The surface covered by this nanobody, on a YolD-like family protein from Bacillus, has two parts: a helix carrying several glutamates, and a nearby strand that leads into a loop. All structures and effects on binding described here are computational predictions, not experimental measurements.

Target sequence: MLRDRGTIKWTAMMLPEHVARLKHDLAETKKTDKPIIDQQQTEEFESTIAYAMSVNKSLTFSVYNSGNINQLKGFTQYINYEKKMLHIKDLSHETHFIILDDIVGVSYD

Starting nanobody: EVQLVESGGGLVQPGGSLRLSCAASGFTFSRAIMGWFRQAPGQEREFVAWILRRGRFTYYSDSAKGRFTISRDNAKNTVYLQMNSLKPEDTGVYFCAKILVLFPGGGVEASWGQGTQVTVSS

The predicted pose of the binder on its target:
């Protein structure tokens, strides 16, 4: 379906609550299972993050959230091993708190 | 409660070797990030080495690289520091650490042992 700013979409005339329910149902069917990350991969991610933080180098994180994998690029501000949390400041200086167990990929650019 | 008990320190000649041990209790050792730090009189406590949960990944300070080896035995709840080619500059109190938080530039929040003295002199 082509959608642009100059086009009126007739299918959008459905009731708002019906449209929201339909969109939610469609999103649920497109969700993926959380990737299985073994202990070796988890340790590799932790090592990469700790090193990049020590040399103040940004990373791109692949973060699993409710059936989706999203990319986040930023600088790790701390790693809390007890709470399994990272504090990441993105390139727009916005702060993100990420659960270590939700990280499914880490790369340099 | 977290308890860390260091041992293996002592007086040694330059060029000598020592092996430090840290017996840990009061937490799930195999899930902890462990490290060694040292402090000379009048100095700030400085990072020496750390080791990740399973022992595959280690990190060393510039002064420790190539001379010191951190290792762990999760069955014995013990972390070790093998120190070779010791220099007078290595003199200080060596602390075992359970690392809780890591910050940029090597700063940490940690649970600390009481330390073991290492003295390198002729």
């Amino acid at each position: 379906m082509l959608r642009d700013r100059g086009t009126i979409k007739w299918t959008a005339m459905m009731l708002p609550e019906h449209v929201a329910r339909l969109k939610h149902d469609l999103a649920e069917t497109k969700k993926t299972d959380k990737p299985i990350i073994d202990q070796q991969q988890t340790e590799e991610f932790e090592s990469t993050i700790a090193y990049a933080m020590s040399v103040n180098k940004s990373l791109t994180f692949s973060v699993y959230n409710s059936g989706n994998i999203n990319q986040l690029k930023g600088f790790t501000q701390y790693i809390n091993y007890e709470k399994k949390m990272l504090h990441i400041k993105d390139l727009s200086h916005e702060t993100h708190f990420i659960i270590l167990d939700d990280i499914v990929g880490v790369s340099y650019d | 409660e977290v308890q860390l008990v260091e041992s293996g320190g002592g007086l040694v000649q330059p060029g000598g070797s020592l092996r430090l041990s840290c017996a840990a209790s009061g937490f799930t050792f195999s899930r902890a990030i462990m490290g060694w730090f040292r402090q000379a009189p009048g100095q700030e406590r400085e990072f020496v080495a750390w080791i990740l949960r399973r022992g595959r990944f280690t990190y060393y300070s510039d002064s420790a690289k190539g001379r010191f080896t951190i290792s762990r035995d999760n069955a014995k709840n013990t972390v070790y520091l093998q120190m070779n080619s010791l220099k007078p500059e290595d003199t200080g109190v060596y602390f075992c650490a359970k690392i809780l938080v890591l910050f940029p530039g090597g700063g940490v929040e940690a649970s600390w042992g009481q330390g073991t003295q290492v003295t390198v002199s002729s």

Numbering is sequential along each chain and follows no antibody scheme. The binder's CDR2 loop lies against the target helix, which spans Gln39 to Ser54 at this site, while CDR3 follows the target strand and loop from Thr76 to Glu82. Every edit is made in the binder, and each design is compared with the working design, the best one so far.

Binder Leu102 in CDR3 rests on target Ala50 and Met53 and shares a backbone hydrogen bond with Ile79. What does Leu102→Asp do?

It is expected to hurt badly, so leucine stays. The binder can no longer be placed reliably on the target, probably because burying a charge in this nonpolar patch is costly.

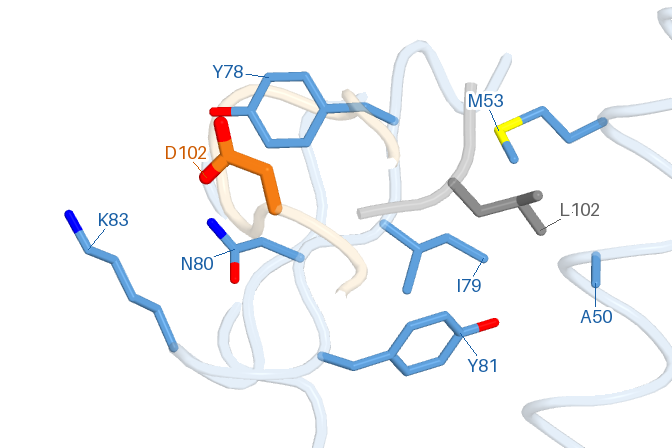
Leu102→Asp is overlaid on the earlier pose, with the old side chain gray, the new one orange, and target residues including Ala50, Met53 and Ile79 blue. The close-ups each come from a single predicted structure, whose polar contacts are dashed; the text counts only contacts that most of the models share.

How does Leu102→Met fare at the same spot against target Ala50 and Met53?

This edit is expected to help and enters the working design. Methionine keeps the bond to target Ile79 and the contact with Met53, and trades Ala50 for Tyr81. Its flexible, nonpolar chain may fit the patch better than branched leucine.

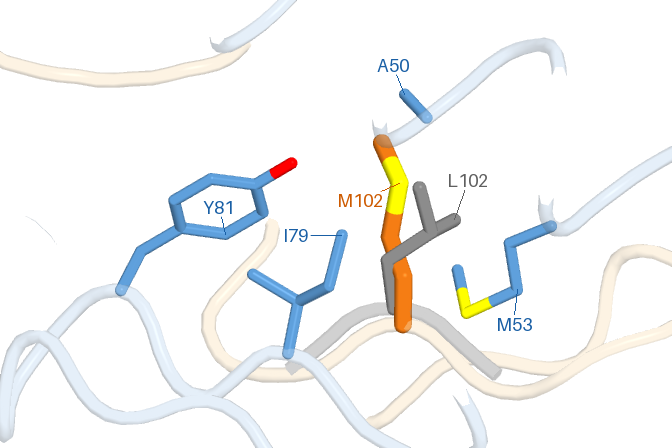
Leu102→Met is shown with target Ala50, Met53, Ile79 and Tyr81.

In CDR2, binder Phe57 lies across target Glu43, Glu44 and Ser47. What follows from Phe57→Val?

Valine is expected to hurt a great deal and is dropped. It reaches only target Ser47, which suggests that it is too short to cover this stretch of helix.

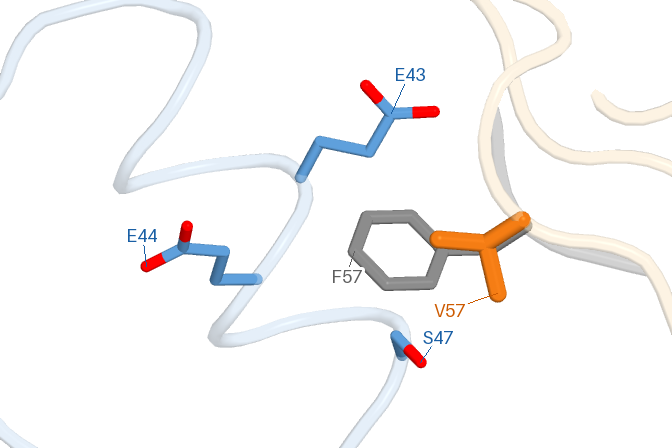
Phe57→Val appears beside target Glu43, Glu44 and Ser47.

Binder Pro104 sits against target Met53 and Gln77. How does a design with Pro104→Leu compare?

Little difference is expected, and proline remains. Leucine keeps both contacts, touches target Asn56 and forms a backbone hydrogen bond with Gln77, while binder Met102 picks up target Ala50. These added contacts do not explain the flat result.

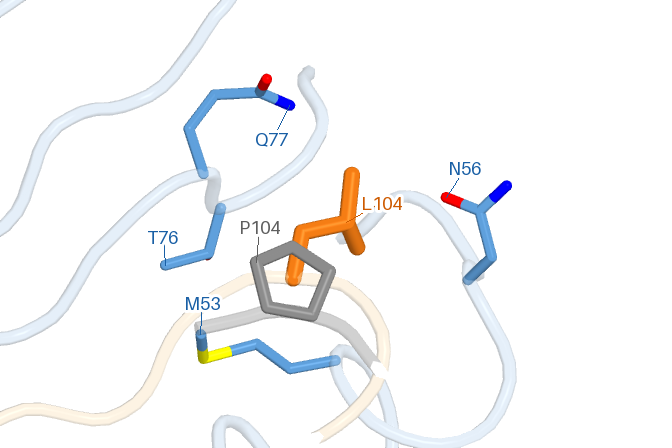
Pro104→Leu is drawn with target Met53, Asn56, Thr76 and Gln77.

What happens with Val101→Ile, where the binder's valine touches target Tyr78 and Asn80?

The edit is expected to be about neutral and is not kept. Isoleucine meets the same two residues, although binder Tyr59 loses its hydrogen bonding to target Ser47. A similarly branched, nonpolar side chain seems to serve equally well.

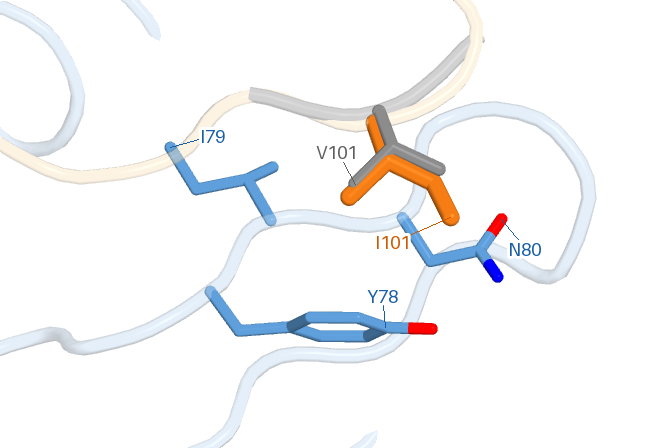
Val101→Ile is shown against target Tyr78, Ile79 and Asn80.

And what of Val101→Phe, at that same contact with target Tyr78 and Asn80?

Phenylalanine is expected to hurt, so valine stays. The ring touches target Asn80 but loses Tyr78, while binder Tyr59 gains contact with target Ser47. The ring may be too bulky to settle against the strand.

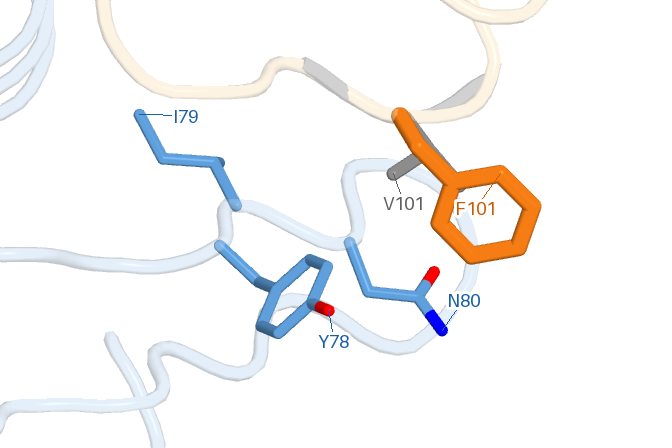
Val101→Phe appears with target Tyr78, Ile79 and Asn80.

Binder Leu100 pairs its backbone with that of target Tyr81 and leans on Glu82. What is the effect of Leu100→His?

It is expected to hurt severely, and leucine is retained. No dependable bound arrangement emerges, so new contacts cannot be assigned. A polar ring might disturb the packing that supports the backbone pairing.

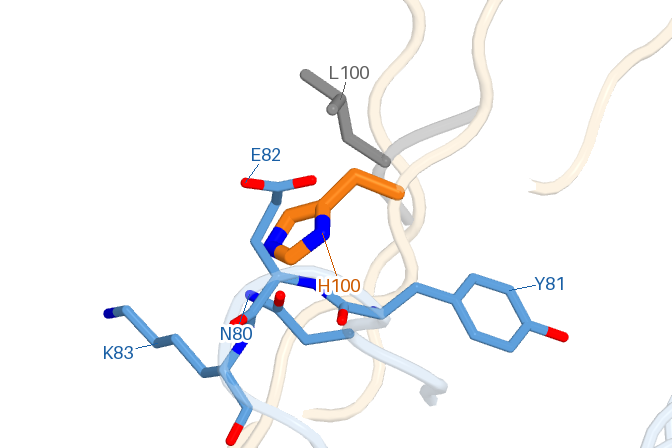
Leu100→His is overlaid on the earlier pose near target Asn80, Tyr81, Glu82 and Lys83.

Binder Arg54 touches target Gln39 and Glu43, making both a salt bridge and a backbone hydrogen bond to the latter. How does Arg54→Gln turn out?

It is expected neither to help nor to hurt, and arginine stays. Glutamine gives up the salt bridge and the contact with target Gln39, but keeps the packing and backbone bond at Glu43. The charge therefore seems dispensable here.

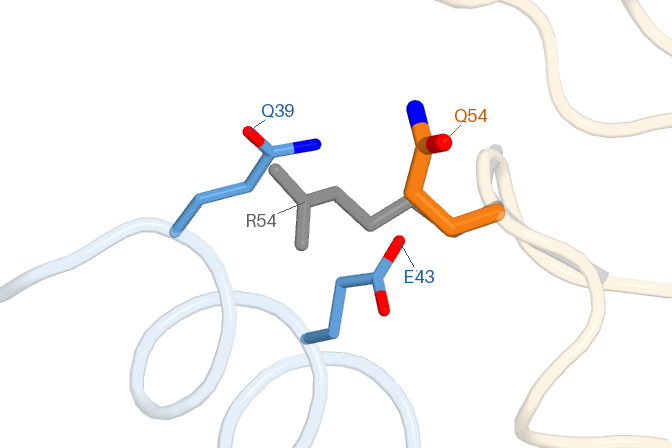
Arg54→Gln is drawn beside target Gln39 and Glu43.

Binder Phe57 covers target Glu43, Glu44 and Ser47, and binder Phe103 rests on target Tyr78. What comes of making Phe57→Tyr and Phe103→Tyr together?

The pair is expected to help, and both join the working design. Each ring keeps its partners, though binder Arg56 loses its salt bridge to target Glu44 and binder Tyr59 its hydrogen bonding to target Ser47. Hydroxyls may suit these partly polar surroundings, but this design cannot assign credit to either edit.

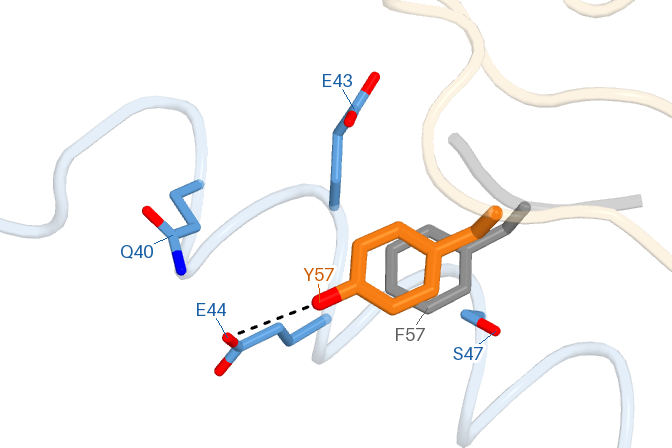
Phe57→Tyr is shown with target Gln40, Glu43, Glu44 and Ser47.

With binder Tyr57 on target Glu43, Glu44 and Ser47, and binder Pro104 on target Met53 and Gln77, what do Tyr57→Gln and Pro104→Ser do together?

They are expected to hurt greatly, and neither is kept. The model finds no trustworthy placement for the binder. Loss of the ring is a plausible cause, given the valine result at position 57, but the serine may also contribute.

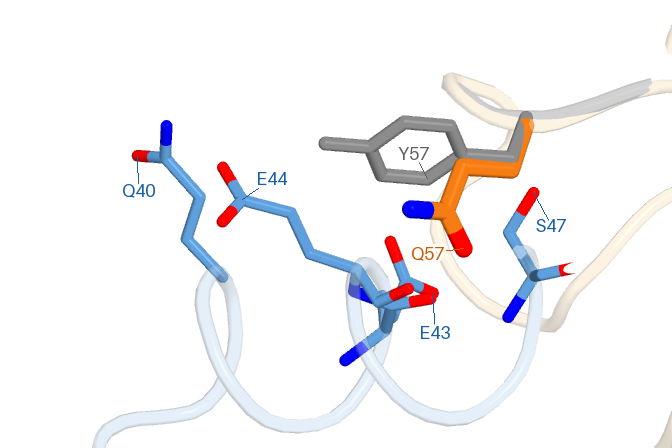
Tyr57→Gln is overlaid on the earlier pose by target Gln40, Glu43, Glu44 and Ser47.

In the working design, binder Leu52 contacts target Glu43, Glu46 and Ser47. What does Leu52→Ser bring?

Serine is expected to help and is carried forward. It touches target Glu43 and hydrogen-bonds to it. Binder Trp50 also gains contact with target Ser47, and binder Met102 with target Ala50 and Ile79. A small polar group probably suits the acidic helix and lets other residues settle closer.

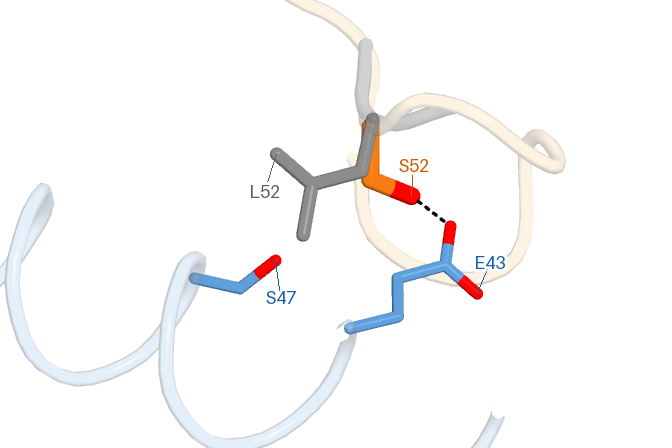
Leu52→Ser appears near target Glu43 and Ser47, with the old binder overlaid on the new pose.

Binder Val101 still lies against target Tyr78 and Asn80. How does Val101→Thr fare?

The edit is expected to hurt sharply and is discarded. Threonine keeps the contact with target Tyr78 and replaces the packing on Asn80 with a hydrogen bond. Since its shape is close to valine's, the likely problem is polarity: the new bond may not repay the cost of stripping water from the hydroxyl.

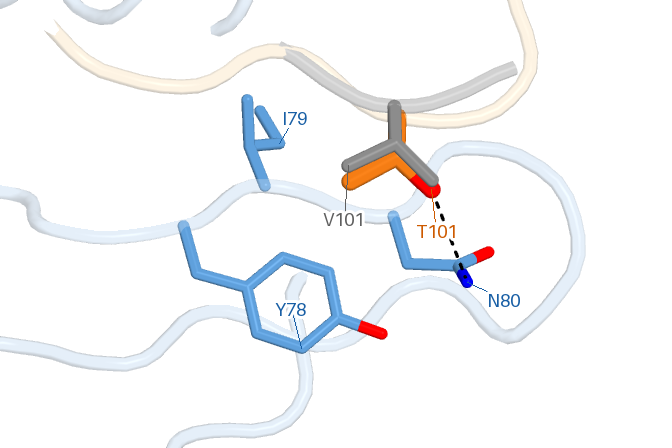
Val101→Thr is drawn against target Tyr78, Ile79 and Asn80.

In CDR1, binder Ile33 touches target Tyr81. What results from Ile33→Val?

No appreciable change is expected, and isoleucine remains. Valine still reaches target Tyr81, so the extra carbon appears to add little.

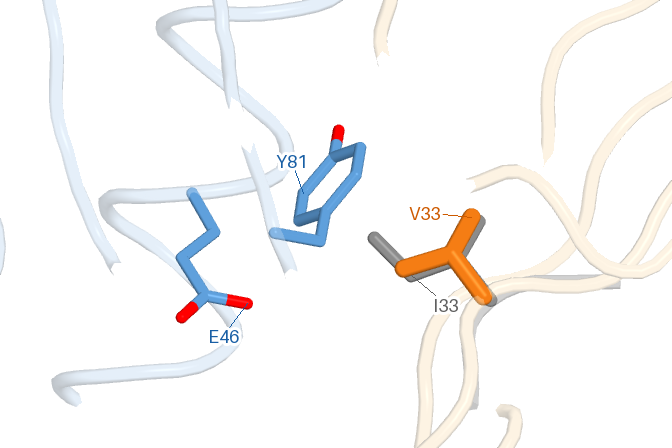
Ile33→Val is shown with target Glu46 and Tyr81.

What about Ser52→Tyr, which replaces the binder serine that is hydrogen-bonded to target Glu43?

Tyrosine is expected to hurt, so the working design stands. The ring spreads over target Glu43, Glu46 and Ser47 without that bond. Binder Tyr59 gains a hydrogen bond to target Ser47, but binder Trp50 loses target Ser47 and Ala50, and binder Met102 also loses that alanine. The added bulk may hold these residues off the helix.

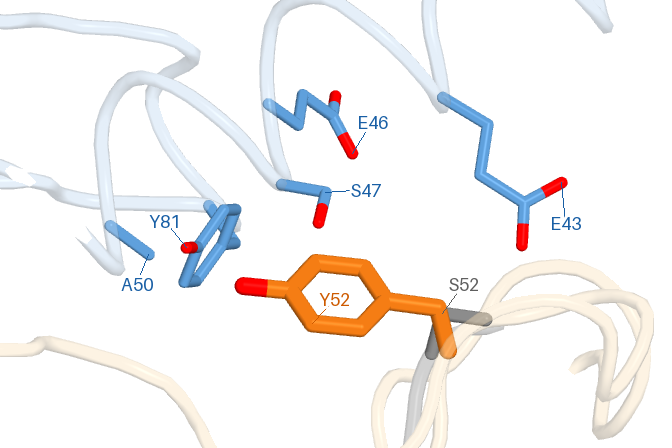
Ser52→Tyr appears among target Glu43, Glu46, Ser47, Ala50 and Tyr81.

Starting again from the serine bonded to target Glu43, how does Ser52→Thr compare?

It is expected to hurt and is set aside. The bond to target Glu43 survives, and binder Tyr59 now touches and hydrogen-bonds to target Ser47. However, binder Trp50 and Met102 lose the contacts they gained with serine, suggesting that even an extra methyl group crowds this position.

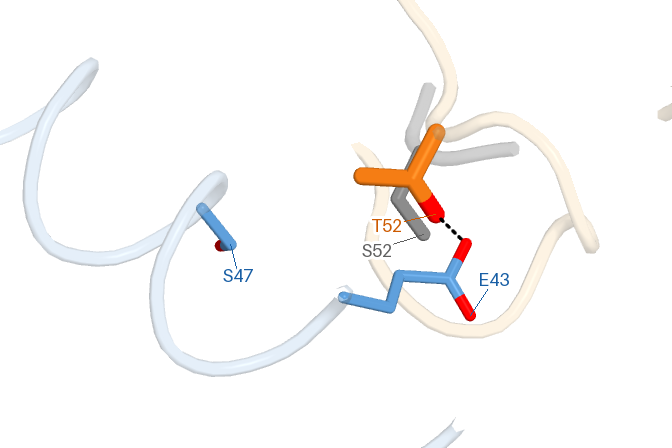
Ser52→Thr is drawn with target Glu43 and Ser47.

Binder Tyr57 lies over target Glu43, Glu44 and Ser47. What does Tyr57→Phe do while binder Tyr103 stays in place?

Removing the hydroxyl is expected to hurt, and tyrosine is retained. Phenylalanine touches the same residues, so the contacts do not explain the difference. This design isolates a predicted benefit of binder Tyr57, while the contribution of Tyr103 remains unknown.

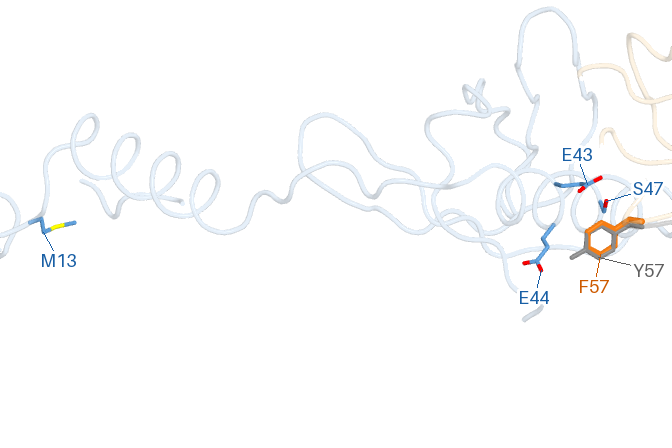
Tyr57→Phe is shown beside target Met13, Glu43, Glu44 and Ser47.

The backbone of binder Gly55 hydrogen-bonds to target Glu43. What is the outcome of Gly55→Arg?

Arginine is expected to hurt considerably, a large setback that leaves glycine in place. The bond disappears, and the new residue only grazes target Glu43 despite their opposite charges. The loop may need a backbone shape that glycine adopts most easily.

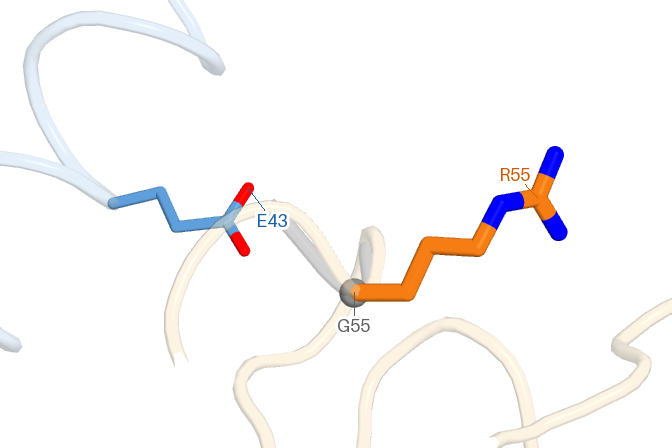
Gly55→Arg appears next to target Glu43.

Binder Pro104 still rests on target Met53 and Gln77. How does Pro104→Ala turn out?

It is expected to help, and alanine enters the working design. It leaves target Met53, keeps touching Gln77 and forms a backbone hydrogen bond with it. Binder Arg53 gains a bond to the backbone of target Tyr81, while binder Met102 loses its packing on target Ile79. Unlike proline, alanine has a backbone NH for strand pairing. Leucine also bonds to target Gln77 without a predicted gain, though in an earlier working design, so small size may matter too.

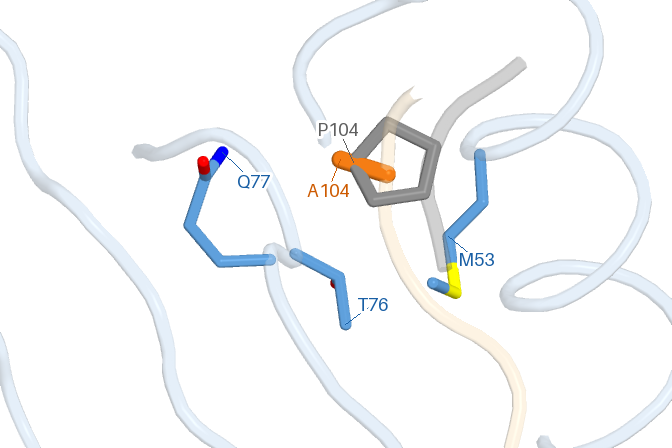
Pro104→Ala is drawn with target Met53, Thr76 and Gln77.

Binder Lys98 forms a salt bridge with target Glu82. What follows from Lys98→His?

The edit is expected to hurt, so lysine stays. Histidine makes no lasting contact with the target, probably because it is shorter and mostly uncharged. Elsewhere, binder Trp50, Arg53 and Arg54 give up contacts, while binder Gly55 and Tyr59 gain some.

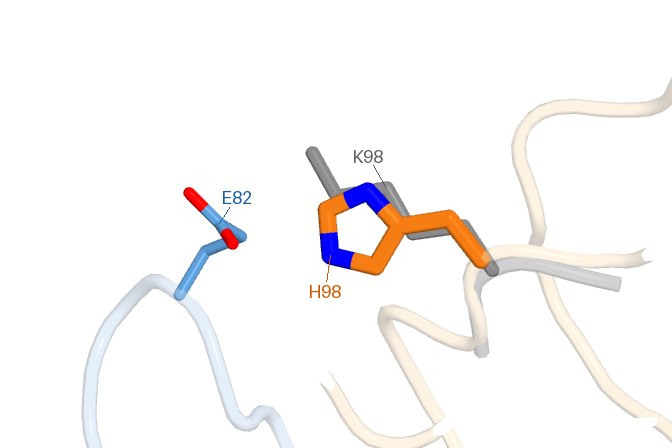
Lys98→His is shown with target Glu82.

The best design overall carries Leu52→Ser, Phe57→Tyr, Leu102→Met, Phe103→Tyr and Pro104→Ala. The predictions rank it far above the start, and its interface is modelled with confidence.

Final sequence: EVQLVESGGGLVQPGGSLRLSCAASGFTFSRAIMGWFRQAPGQEREFVAWISRRGRYTYYSDSAKGRFTISRDNAKNTVYLQMNSLKPEDTGVYFCAKILVMYAGGGVEASWGQGTQVTVSS

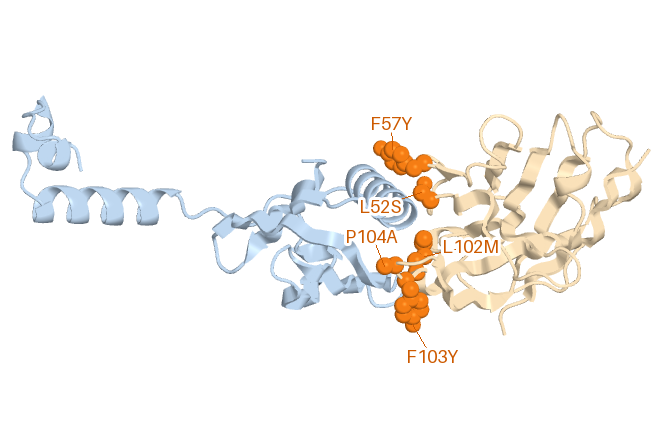
The whole final complex is shown with the target pale blue, the binder pale orange and the side chains that differ from the start as orange spheres.

Along the target strand and loop, the predictions favor a CDR3 that pairs backbone to backbone, with binder Leu100, Met102 and Ala104 meeting target Tyr81, Ile79 and Gln77, respectively. The preferred binder side chains here are nonpolar: leucine at 100, valine or isoleucine at 101, methionine at 102 and a small alanine at 104. Binder Lys98 adds a positive charge that reaches target Glu82.

Against the acidic helix, they favor a small hydrogen-bonding serine at binder position 52, glycine at 55 and an aromatic ring at 57, preferably tyrosine. Binder positions 33 and 54 tolerate valine and glutamine, respectively. The predictions argue against the polar or charged replacements tried at binder positions 100 to 102, a large ring at 101, histidine at 98, side chains bigger than serine at 52, arginine at 55 and loss of the ring at 57.